# Fitting an antibody to a Mycolicibacterium DUF4878 protein

The surface covered by this antibody Fv spans helices, strands and loops of a DUF4878 domain-containing protein from Mycolicibacterium, and mixes hydrophobic with charged side chains. All structures and outcomes here were computed from models of the interface, not measured.

Target sequence: MLIGRSHWSALIAMAGVLVACGPSGSSEDSPEHAVQRHIAAAKAGDVSALRSGTCGALAAMMQPRSDVEVRQEFASLYQAGPDVLSVDPESPGVKRTVTGHYTNATDLEISFTVEDRDGWKICEIRRGNGIFGPLPGPFEP

Starting design: VH: QVQLVQSGAEVKKPGASVKVSCKAFGYTFLGPYMHWVRQAPGQGLEWVGWINTNIDKTNYAQKFQGRVTMTRDTSISTAYMELSRLRSDDTAVYYCARSFLLDFPLEIWGQGTMVTVSS VL: DIQMTQSPSSVSASVGDRVTIACRASESIDNYLNWYQQRPGKAPQLLIYAASYLESGVPSRFSGSGSGTDFTLTINSLQPEDFATYYCQQTYSDPYTFGGGTKLEIK

Modelled complex:
């Protein structure tokens, strides 16, 4: 995924003739961007970003852990991917699912539940493709 | 779909060792934590320990220290639990179960391996 | 070690009843409390995590509440498929101990 255009706007002003008057920042937040920030923060050991980018059950599980513990737990989670993100079709409400796909392991997925809570945040992480199936019915053999 | 498939039932004599395997299907990326939990017949669940398969770190319940060894073979996505100096009260179903992070729930369970220790 | 005490050890109830199951930790575990359902002869299945969050696919008649040391699992409008043994588990610190279980029998 491309990083936003903010880095290039400074170059537009370099001519020394005019200060650039381009449109001010078009920082677009999205479910995908929330996941990208999370993965980048984990790899960078940026615990402040990890905490501020989470919500719900995930934030609750992280809250009592020290920064050292959080850094260690997240440091290796994303070394091998995911390489591609996809978003569920838009549905009613503010809750979305972003699925991470692994290029070298096409049968493996990681699922992120994201919510818009004054910006998109990750509330839940699951491994795999949701094989944690429904409870058996009352008359299953 | 992610599944954990365990090796078959074992019958052992007191003093022997048993090694149970747990293979992950639909999952080739090493997740961090594989737990082992046992259940004696008619009894509740007892946590044995975990292995962090990314950094090859283990943690065992004190009751099992010195008798349990947890290992992994990342090339075949398999975790192992070996229990030595078996006693009759080690008779149980042994489950492997996976958590994404250390304090997360056990979200995926193997089918269990019955280990029977009898003369 | 954190001791987890479940009560009652068993309960018999009718379809449609509301059932509550209690779990008490010997020291504060914040919300690091999970509930599992185990049908006879089957592996346990995750039902509720972080005290109150339902696992995907779990019917809304199940709910969890509590924090600190006192937790409850509630089944509203009990169904025949709900008869099973229920376990709480803390994941606050090693060893990750389970409660003794509550067997739910449907009359």
């Amino acid at each position: 995924m491309l990083i936003g255009r903010s880095h290039w706007s400074a170059l537009i002003a370099m001519a020394g003739v005019l200060v650039a008057c381009g449109p001010s920042g078009s920082s677009e937040d999205s479910p995908e961007h929330a996941v990208q920030r999370h993965i980048a923060a984990a790899k960078a050991g940026d615990v402040s970003a990890l905490r501020s980018g989470t919500c719900g059950a995930l934030a609750a599980m992280m809250q009592p852990r020290s920064d050292v513990e959080v850094r260690q737990e997240f440091a290796s989670l994303y070394q091998a991917g995911p390489d591609v993100l996809s978003v569920d079709p838009e549905s009613p409400g503010v809750k979305r699912t972003v699925t991470g796909h692994y290029t070298n392991a096409t049968d493996l997925e990681i699922s992120f539940t994201v919510e818009d809570r004054d910006g998109w945040k990750i509330c839940e992480i699951r491994r795999g493709n949701g094989i944690f199936g429904p409870l058996p019915g009352p008359f299953e053999p | 779909q992610v599944q954990l498939v365990q090796s078959g039932a074992e019958v052992k004599k007191p003093g022997a060792s048993v090694k149970v395997s747990c293979k992950a299907f639909g999952y080739t990326f090493l997740g961090p934590y594989m737990h082992w939990v046992r259940q004696a017949p008619g009894q509740g669940l007892e946590w044995v320990g975990w292995i962090n398969t990314n950094i090859d770190k283990t943690n065992y319940a004190q009751k099992f220290q010195g008798r349990v060894t947890m290992t992994r073979d990342t090339s075949i996505s398999t975790a192992y639990m070996e229990l030595s100096r078996l006693r009759s009260d080690d008779t149980a179903v042994y489950y492997c179960a996976r958590s994404f992070l250390l304090d997360f729930p056990l979200e995926i369970w193997g089918q269990g391996t019955m280990v029977t220790v009898s003369s | 070690d954190i001791q987890m005490t479940q009560s009652p050890s068993s309960v018999s109830a009718s379809v449609g009843d509301r059932v509550t199951i209690a779990c008490r930790a010997s020291e504060s575990i914040d919300n690091y409390l999970n509930w599992y359902q185990q049908r006879p002869g089957k592996a346990p299945q995750l039902l509720i995590y972080a005290a109150s969050y339902l696992e995907s696919g779990v019917p809304s008649r199940f709910s969890g509440s509590g924090s600190g040391t006192d937790f409850t699992l509630t089944i509203n409008s009990l169904q025949p498929e709900d008869f099973a043994t229920y376990y709480c588990q803390q994941t606050y610190s090693d060893p990750y101990t389970f409660g003794g279980g509550t067997k739910l029998e449907i009359k």

Numbering runs sequentially along each chain, without an antibody numbering scheme. Each step was compared with the working design, the best up to that point.

## Heavy-chain loops and light-chain CDR-L2

Step 1 combined heavy-chain Y33V and L101I, and ranked worse. It removed an aromatic ring from CDR-H1 and reshaped a hydrophobic CDR-H3 side chain. Neither this variant nor the start could be placed reliably on the target, so contacts offered no explanation.

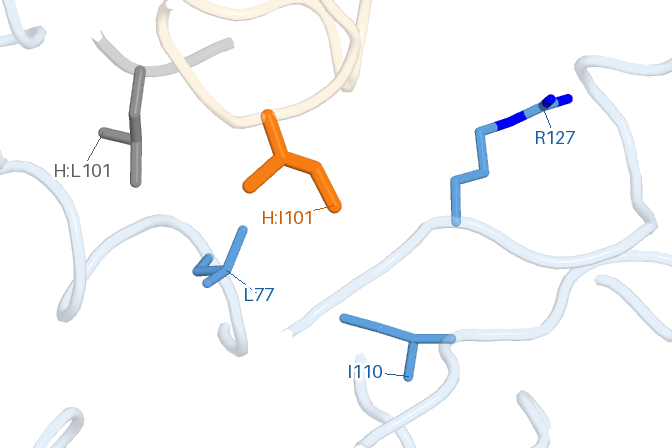
Heavy-chain L101I near target Leu77, Ile110 and Arg127, with the old binder laid onto the new pose, the old side chain gray, the new orange and the target blue. Each close-up shows one of several predicted models, with close polar atoms joined by dashes; the text counts only contacts that most of the models share.

In step 2, heavy-chain Y33N with light-chain Y53W probably ranked worse. The binding mode remained uncertain. Both attempts to replace heavy-chain Tyr33 came with a second change, so its own contribution was unresolved.

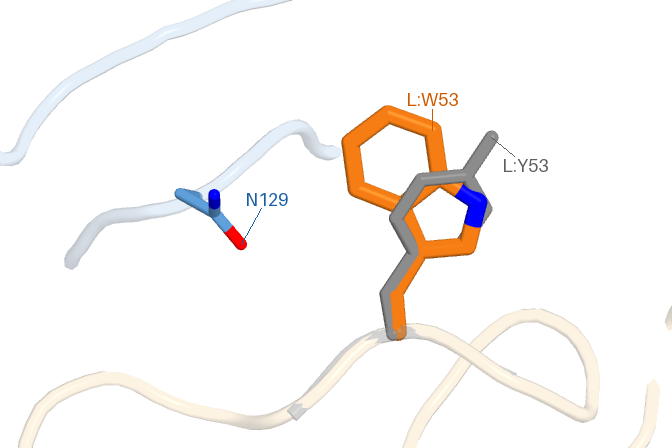
Light-chain Y53W near target Asn129, with the old binder superimposed on the new pose.

Heavy-chain G26Y and L102A, in step 3, were predicted to diminish binding. A flexible glycine became bulky and a leucine shrank, but no dependable pose showed which mattered.

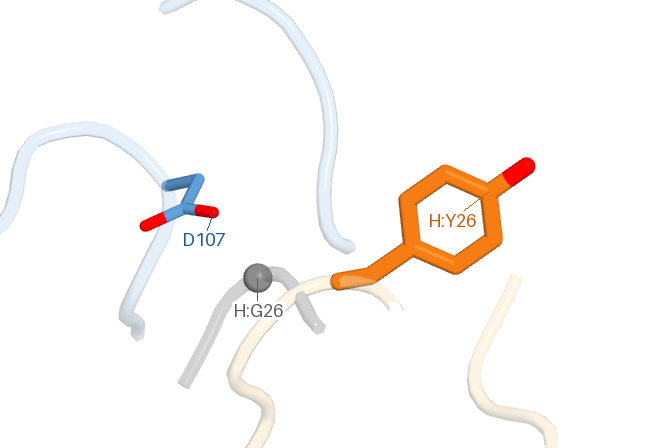
Heavy-chain G26Y beside target Asp107.

Step 4, light-chain E55Y plus T91V, was predicted to be neutral. Neither new residue made consistent contact with the target, and the start remained the working design.

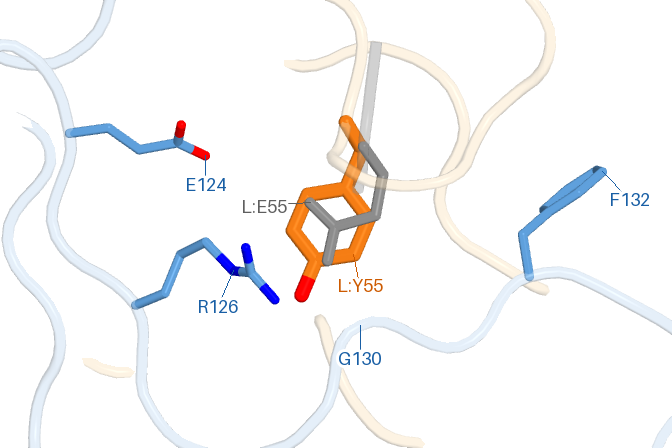
Light-chain E55Y with target Glu124, Arg126, Gly130 and Phe132.

## The patches around target Met61 and Leu77

Step 5 introduced heavy-chain D103S and light-chain Y32L, which together were predicted to boost binding. A pose could now be discerned: light-chain Leu32 rested on target Met61 and Pro64, while heavy-chain Ser103 grazed target Met61 and Arg65. Leucine plausibly fitted this nonpolar patch better than the larger tyrosine, although the replacements were not tested separately. Both were kept.

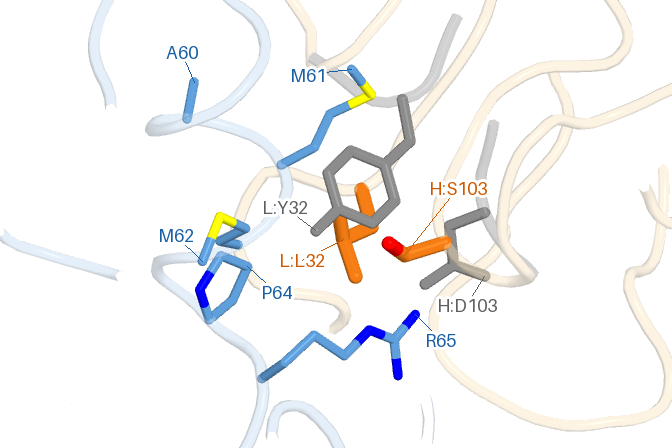
Light-chain Y32L and heavy-chain D103S around target Met61, Pro64 and Arg65.

Heavy-chain I55S and F100L ranked better in step 6 and joined the working design. Heavy-chain position 55 stayed off the target, and heavy-chain Leu100 met target Leu77, Ile125 and Arg127, as phenylalanine had. The pose shifted, adding a hydrogen bond from the heavy-chain Leu102 backbone to target Glu73 and bringing light-chain Asn31 and Tyr53 against target Ala60 and Gly56, respectively. That reseating may explain the gain.

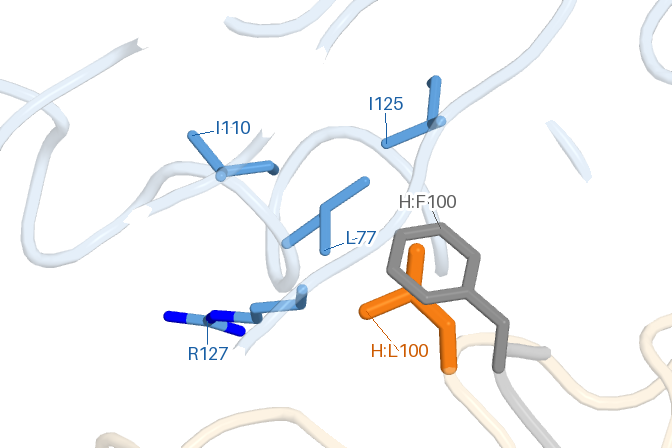
Heavy-chain F100L among target Leu77, Ile110, Ile125 and Arg127.

Step 7 brought heavy-chain T53L and I108L with light-chain Y92L, and was superior by the score. Neither heavy-chain position had steady contacts before or after. Light-chain Leu92 lost the tyrosine's contact with target Pro64 but retained the backbone hydrogen bond to target Arg65. The benefit may have been indirect, since a pose shift let heavy-chain Tyr33 hydrogen-bond to target Glu73. All three were carried forward.

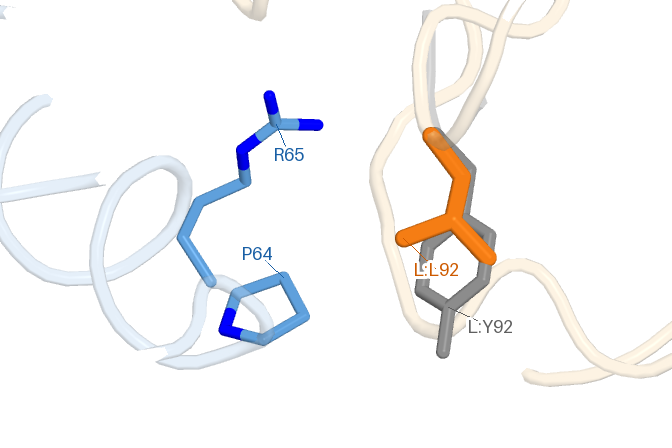
Light-chain Y92L beside target Pro64 and Arg65.

## CDR-H3 and its neighbours

In step 8, heavy-chain Y27Q and L100M ranked about the same and were not adopted. Both kept their predecessors' contacts, with glutamine also reaching target Arg127 and methionine target Arg126. Touching more residues brought no evident advantage.

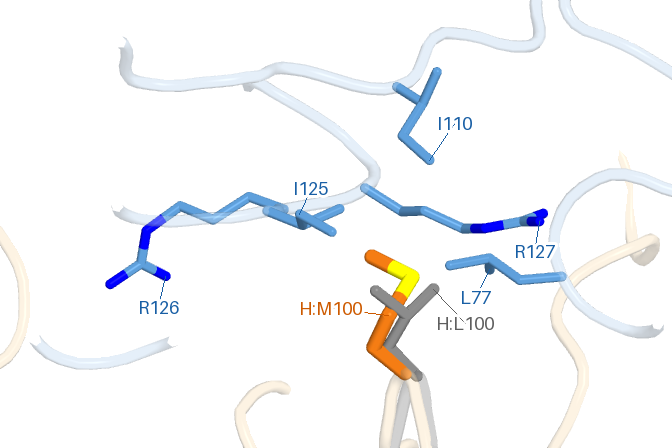
Heavy-chain L100M with target Leu77, Ile125, Arg126 and Arg127.

Step 9, heavy-chain N54H and F104W with light-chain Y49Q, was predicted to be strongly deleterious. Histidine lost a faint contact with target Ser76, while tryptophan and glutamine kept the old partners, including target Met61. However, the pose moved: heavy-chain Tyr33 and Leu102 lost their hydrogen bonds to target Glu73, and a new one from heavy-chain Ser103 to target Arg65 apparently could not compensate.

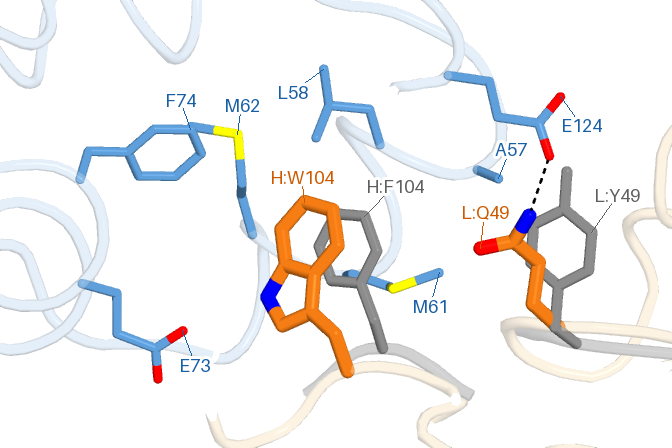
Heavy-chain F104W and light-chain Y49Q near target Ala57, Leu58, Met61, Glu73 and Glu124.

Heavy-chain N54F and L102F were predicted to be neutral in step 10, leaving the working design unchanged. Heavy-chain Phe54 only brushed target Ser76, like the asparagine. Heavy-chain Phe102 preserved both the packing and the backbone hydrogen bond with target Glu73; such a bond needs no particular side chain, which may explain the tolerance.

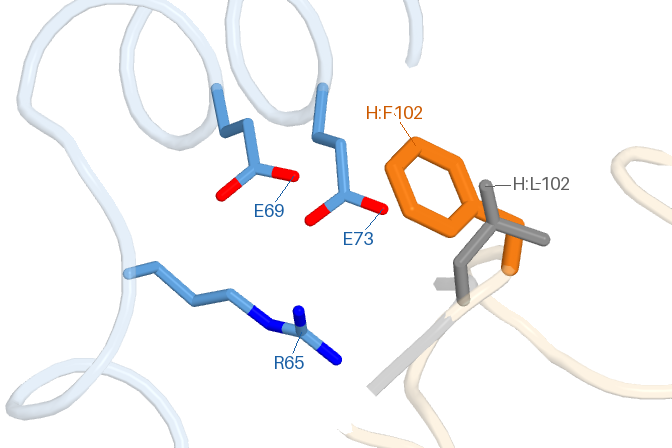
Heavy-chain L102F beside target Arg65, Glu69 and Glu73.

## The light-chain side

Step 11 tried light-chain D30E and Y53N, and was inferior by the score. Glutamate still lay against target Pro64, but asparagine only skimmed target Ala57, where tyrosine had covered both it and Gly56. The shifted pose also lost hydrogen bonds to target Glu73 and Ala60 and put heavy-chain Arg98 near the similarly charged target Arg127. These costs seemingly outweighed new packing by heavy-chain Leu30.

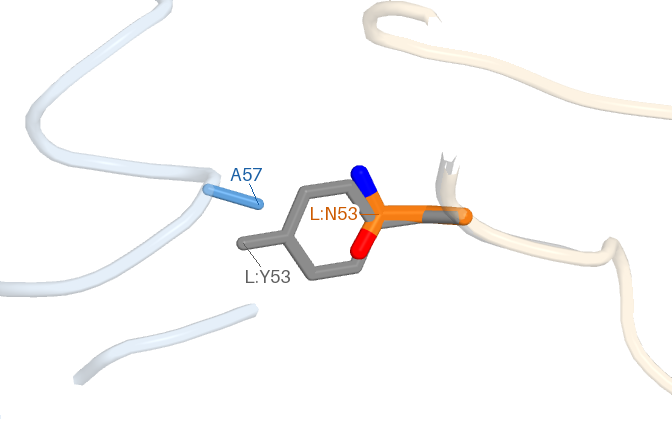
Light-chain Y53N near target Ala57, with the old binder overlaid on the new pose.

The light-chain reversions L32Y and L92Y ranked far worse in step 12. Light-chain Tyr92 kept the backbone bond to target Arg65, and light-chain Tyr32 even added contact with that arginine and a hydrogen bond to the target Met61 backbone. Yet heavy-chain Ser103 lost its packing against target Arg65, as did light-chain Asn31 against target Ala60. The larger rings may have displaced their neighbours.

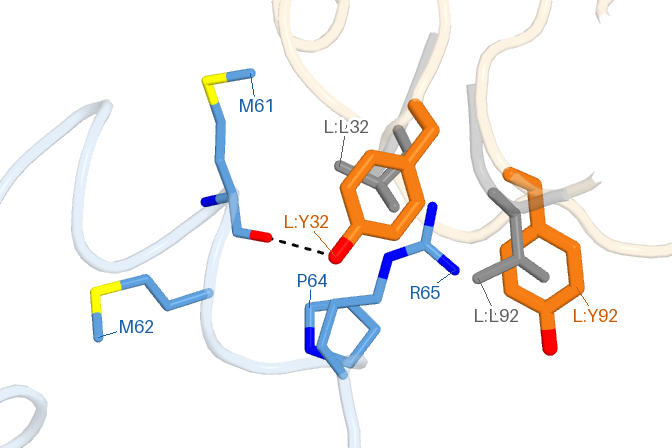
Light-chain L32Y and L92Y with target Met61, Met62, Pro64 and Arg65.

## Where CDR-H3 and CDR-L1 meet the helices

Step 13 paired heavy-chain G26Y with L101K and was predicted to diminish binding sharply. The glycine had lightly touched target Asp107, and the leucine had nestled against target Glu73 and Phe74; afterwards, the antibody could not be positioned reliably. Burying lysine is a plausible cost, though G26Y had also featured in an earlier setback.

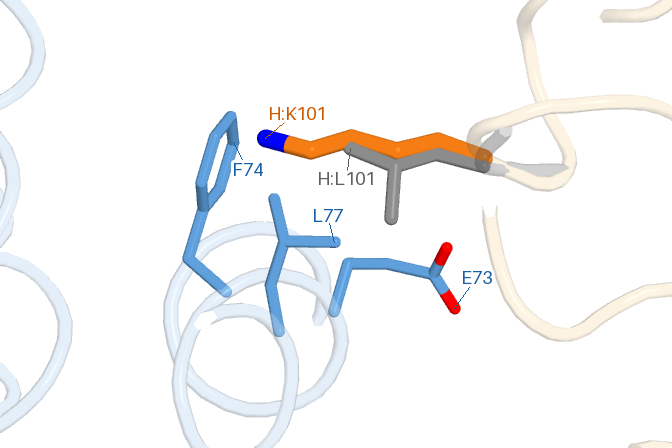
Heavy-chain L101K near target Glu73, Phe74 and Leu77, with the variant laid onto the earlier design's pose.

Heavy-chain D56G and L108I with light-chain N31S came out about level in step 14 and were left behind. The heavy-chain positions had no stable contacts either way. Serine gave up the asparagine's packing and hydrogen bond with target Ala60, suggesting that these were dispensable, although contacts also changed elsewhere.

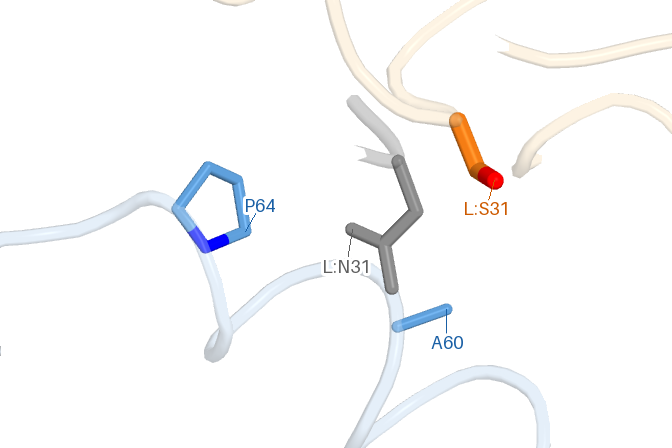
Light-chain N31S beside target Ala60 and Pro64.

Step 15, heavy-chain L101E with light-chain N31T, was far inferior by the score. Glutamate lost the leucine's contact with target Phe74 and put negative charge beside target Glu73, whose hydrogen bonds to heavy-chain Tyr33 and Leu102 disappeared. Threonine kept only a glancing contact with target Ala60. Because step 14 had tolerated losing that contact, charge repulsion and poorer hydrophobic packing were the likelier causes.

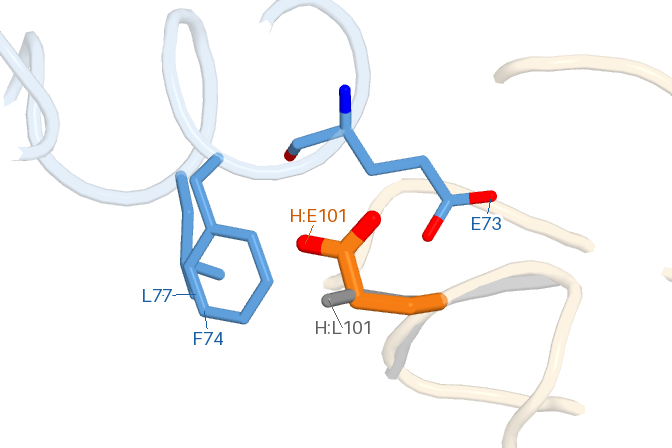
Heavy-chain L101E with target Glu73, Phe74 and Leu77.

In step 16, heavy-chain L100F and light-chain L32Y were predicted to be highly deleterious. The leucines had occupied the target's Leu77 and Met61 patches; with both rings restored, no trustworthy pose emerged. Together with step 12, this cast suspicion on light-chain Tyr32 without isolating it.

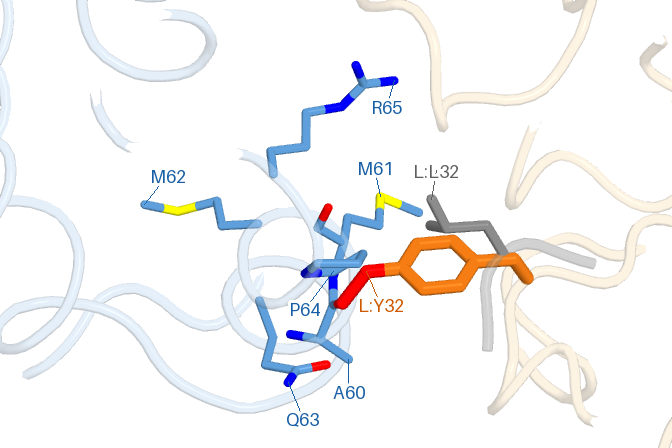
Light-chain L32Y alongside target Ala60 through Arg65.

Step 17 combined heavy-chain F29S and light-chain N31K, which were predicted to be beneficial and were kept. Serine lightly touched target Leu108, where phenylalanine had made no lasting contact, and lysine let go of target Ala60. The gain may have come from a pose shift that seated heavy-chain Leu30 against target Ile110 and Arg127, despite bringing heavy-chain Arg98 near that same arginine.

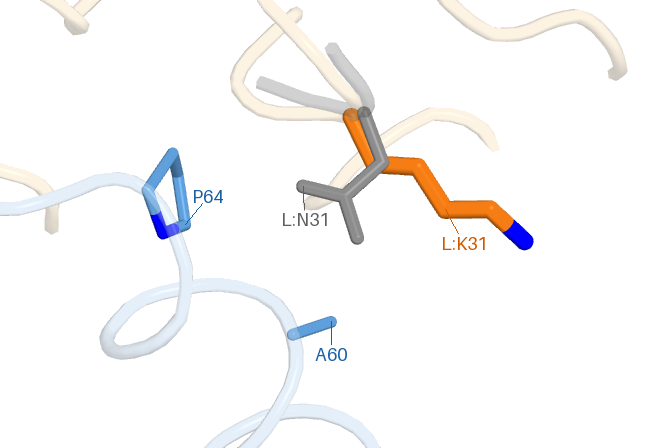
Light-chain N31K near target Ala60 and Pro64.

## The whole interface

The design from step 17 was the best overall, ranking far better than the start, with a confidently modelled interface. It carried heavy-chain F29S, T53L, I55S, F100L, D103S and I108L, and light-chain N31K, Y32L and Y92L.

Final design: VH: QVQLVQSGAEVKKPGASVKVSCKAFGYTSLGPYMHWVRQAPGQGLEWVGWINLNSDKTNYAQKFQGRVTMTRDTSISTAYMELSRLRSDDTAVYYCARSLLLSFPLELWGQGTMVTVSS VL: DIQMTQSPSSVSASVGDRVTIACRASESIDKLLNWYQQRPGKAPQLLIYAASYLESGVPSRFSGSGSGTDFTLTINSLQPEDFATYYCQQTLSDPYTFGGGTKLEIK

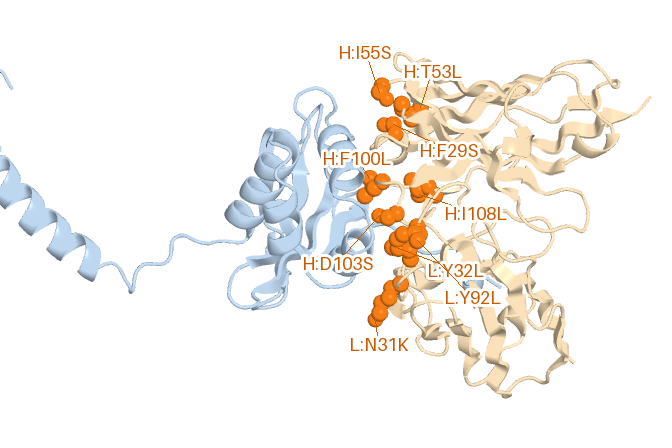
The final complex, with the target pale blue, the binder pale orange and side chains differing from the start as orange spheres.

The predictions favored a hydrophobic centre: heavy-chain Leu100 against target Leu77 and Ile125, heavy-chain Leu101 against target Phe74, and heavy-chain Phe104 and light-chain Leu32 around target Met61. Methionine also appeared acceptable at heavy-chain position 100. Heavy-chain Leu30 and light-chain Tyr49 and Tyr53 extended the packing.

Polar contacts surrounded that centre in the final model. The heavy-chain Leu102 backbone bonded to target Glu73, and the light-chain Thr91 and Leu92 backbones to target Arg65. Heavy-chain Glu107 and light-chain Glu55 formed salt bridges with target Arg127 and Arg126, respectively, though no step established their value.

Since every step changed several residues, the cautions remain inferences. The predictions favored avoiding either charge at heavy-chain position 101, tyrosine at light-chain position 32, a small polar residue at light-chain position 53, and changes that pulled the heavy-chain loops away from target Glu73.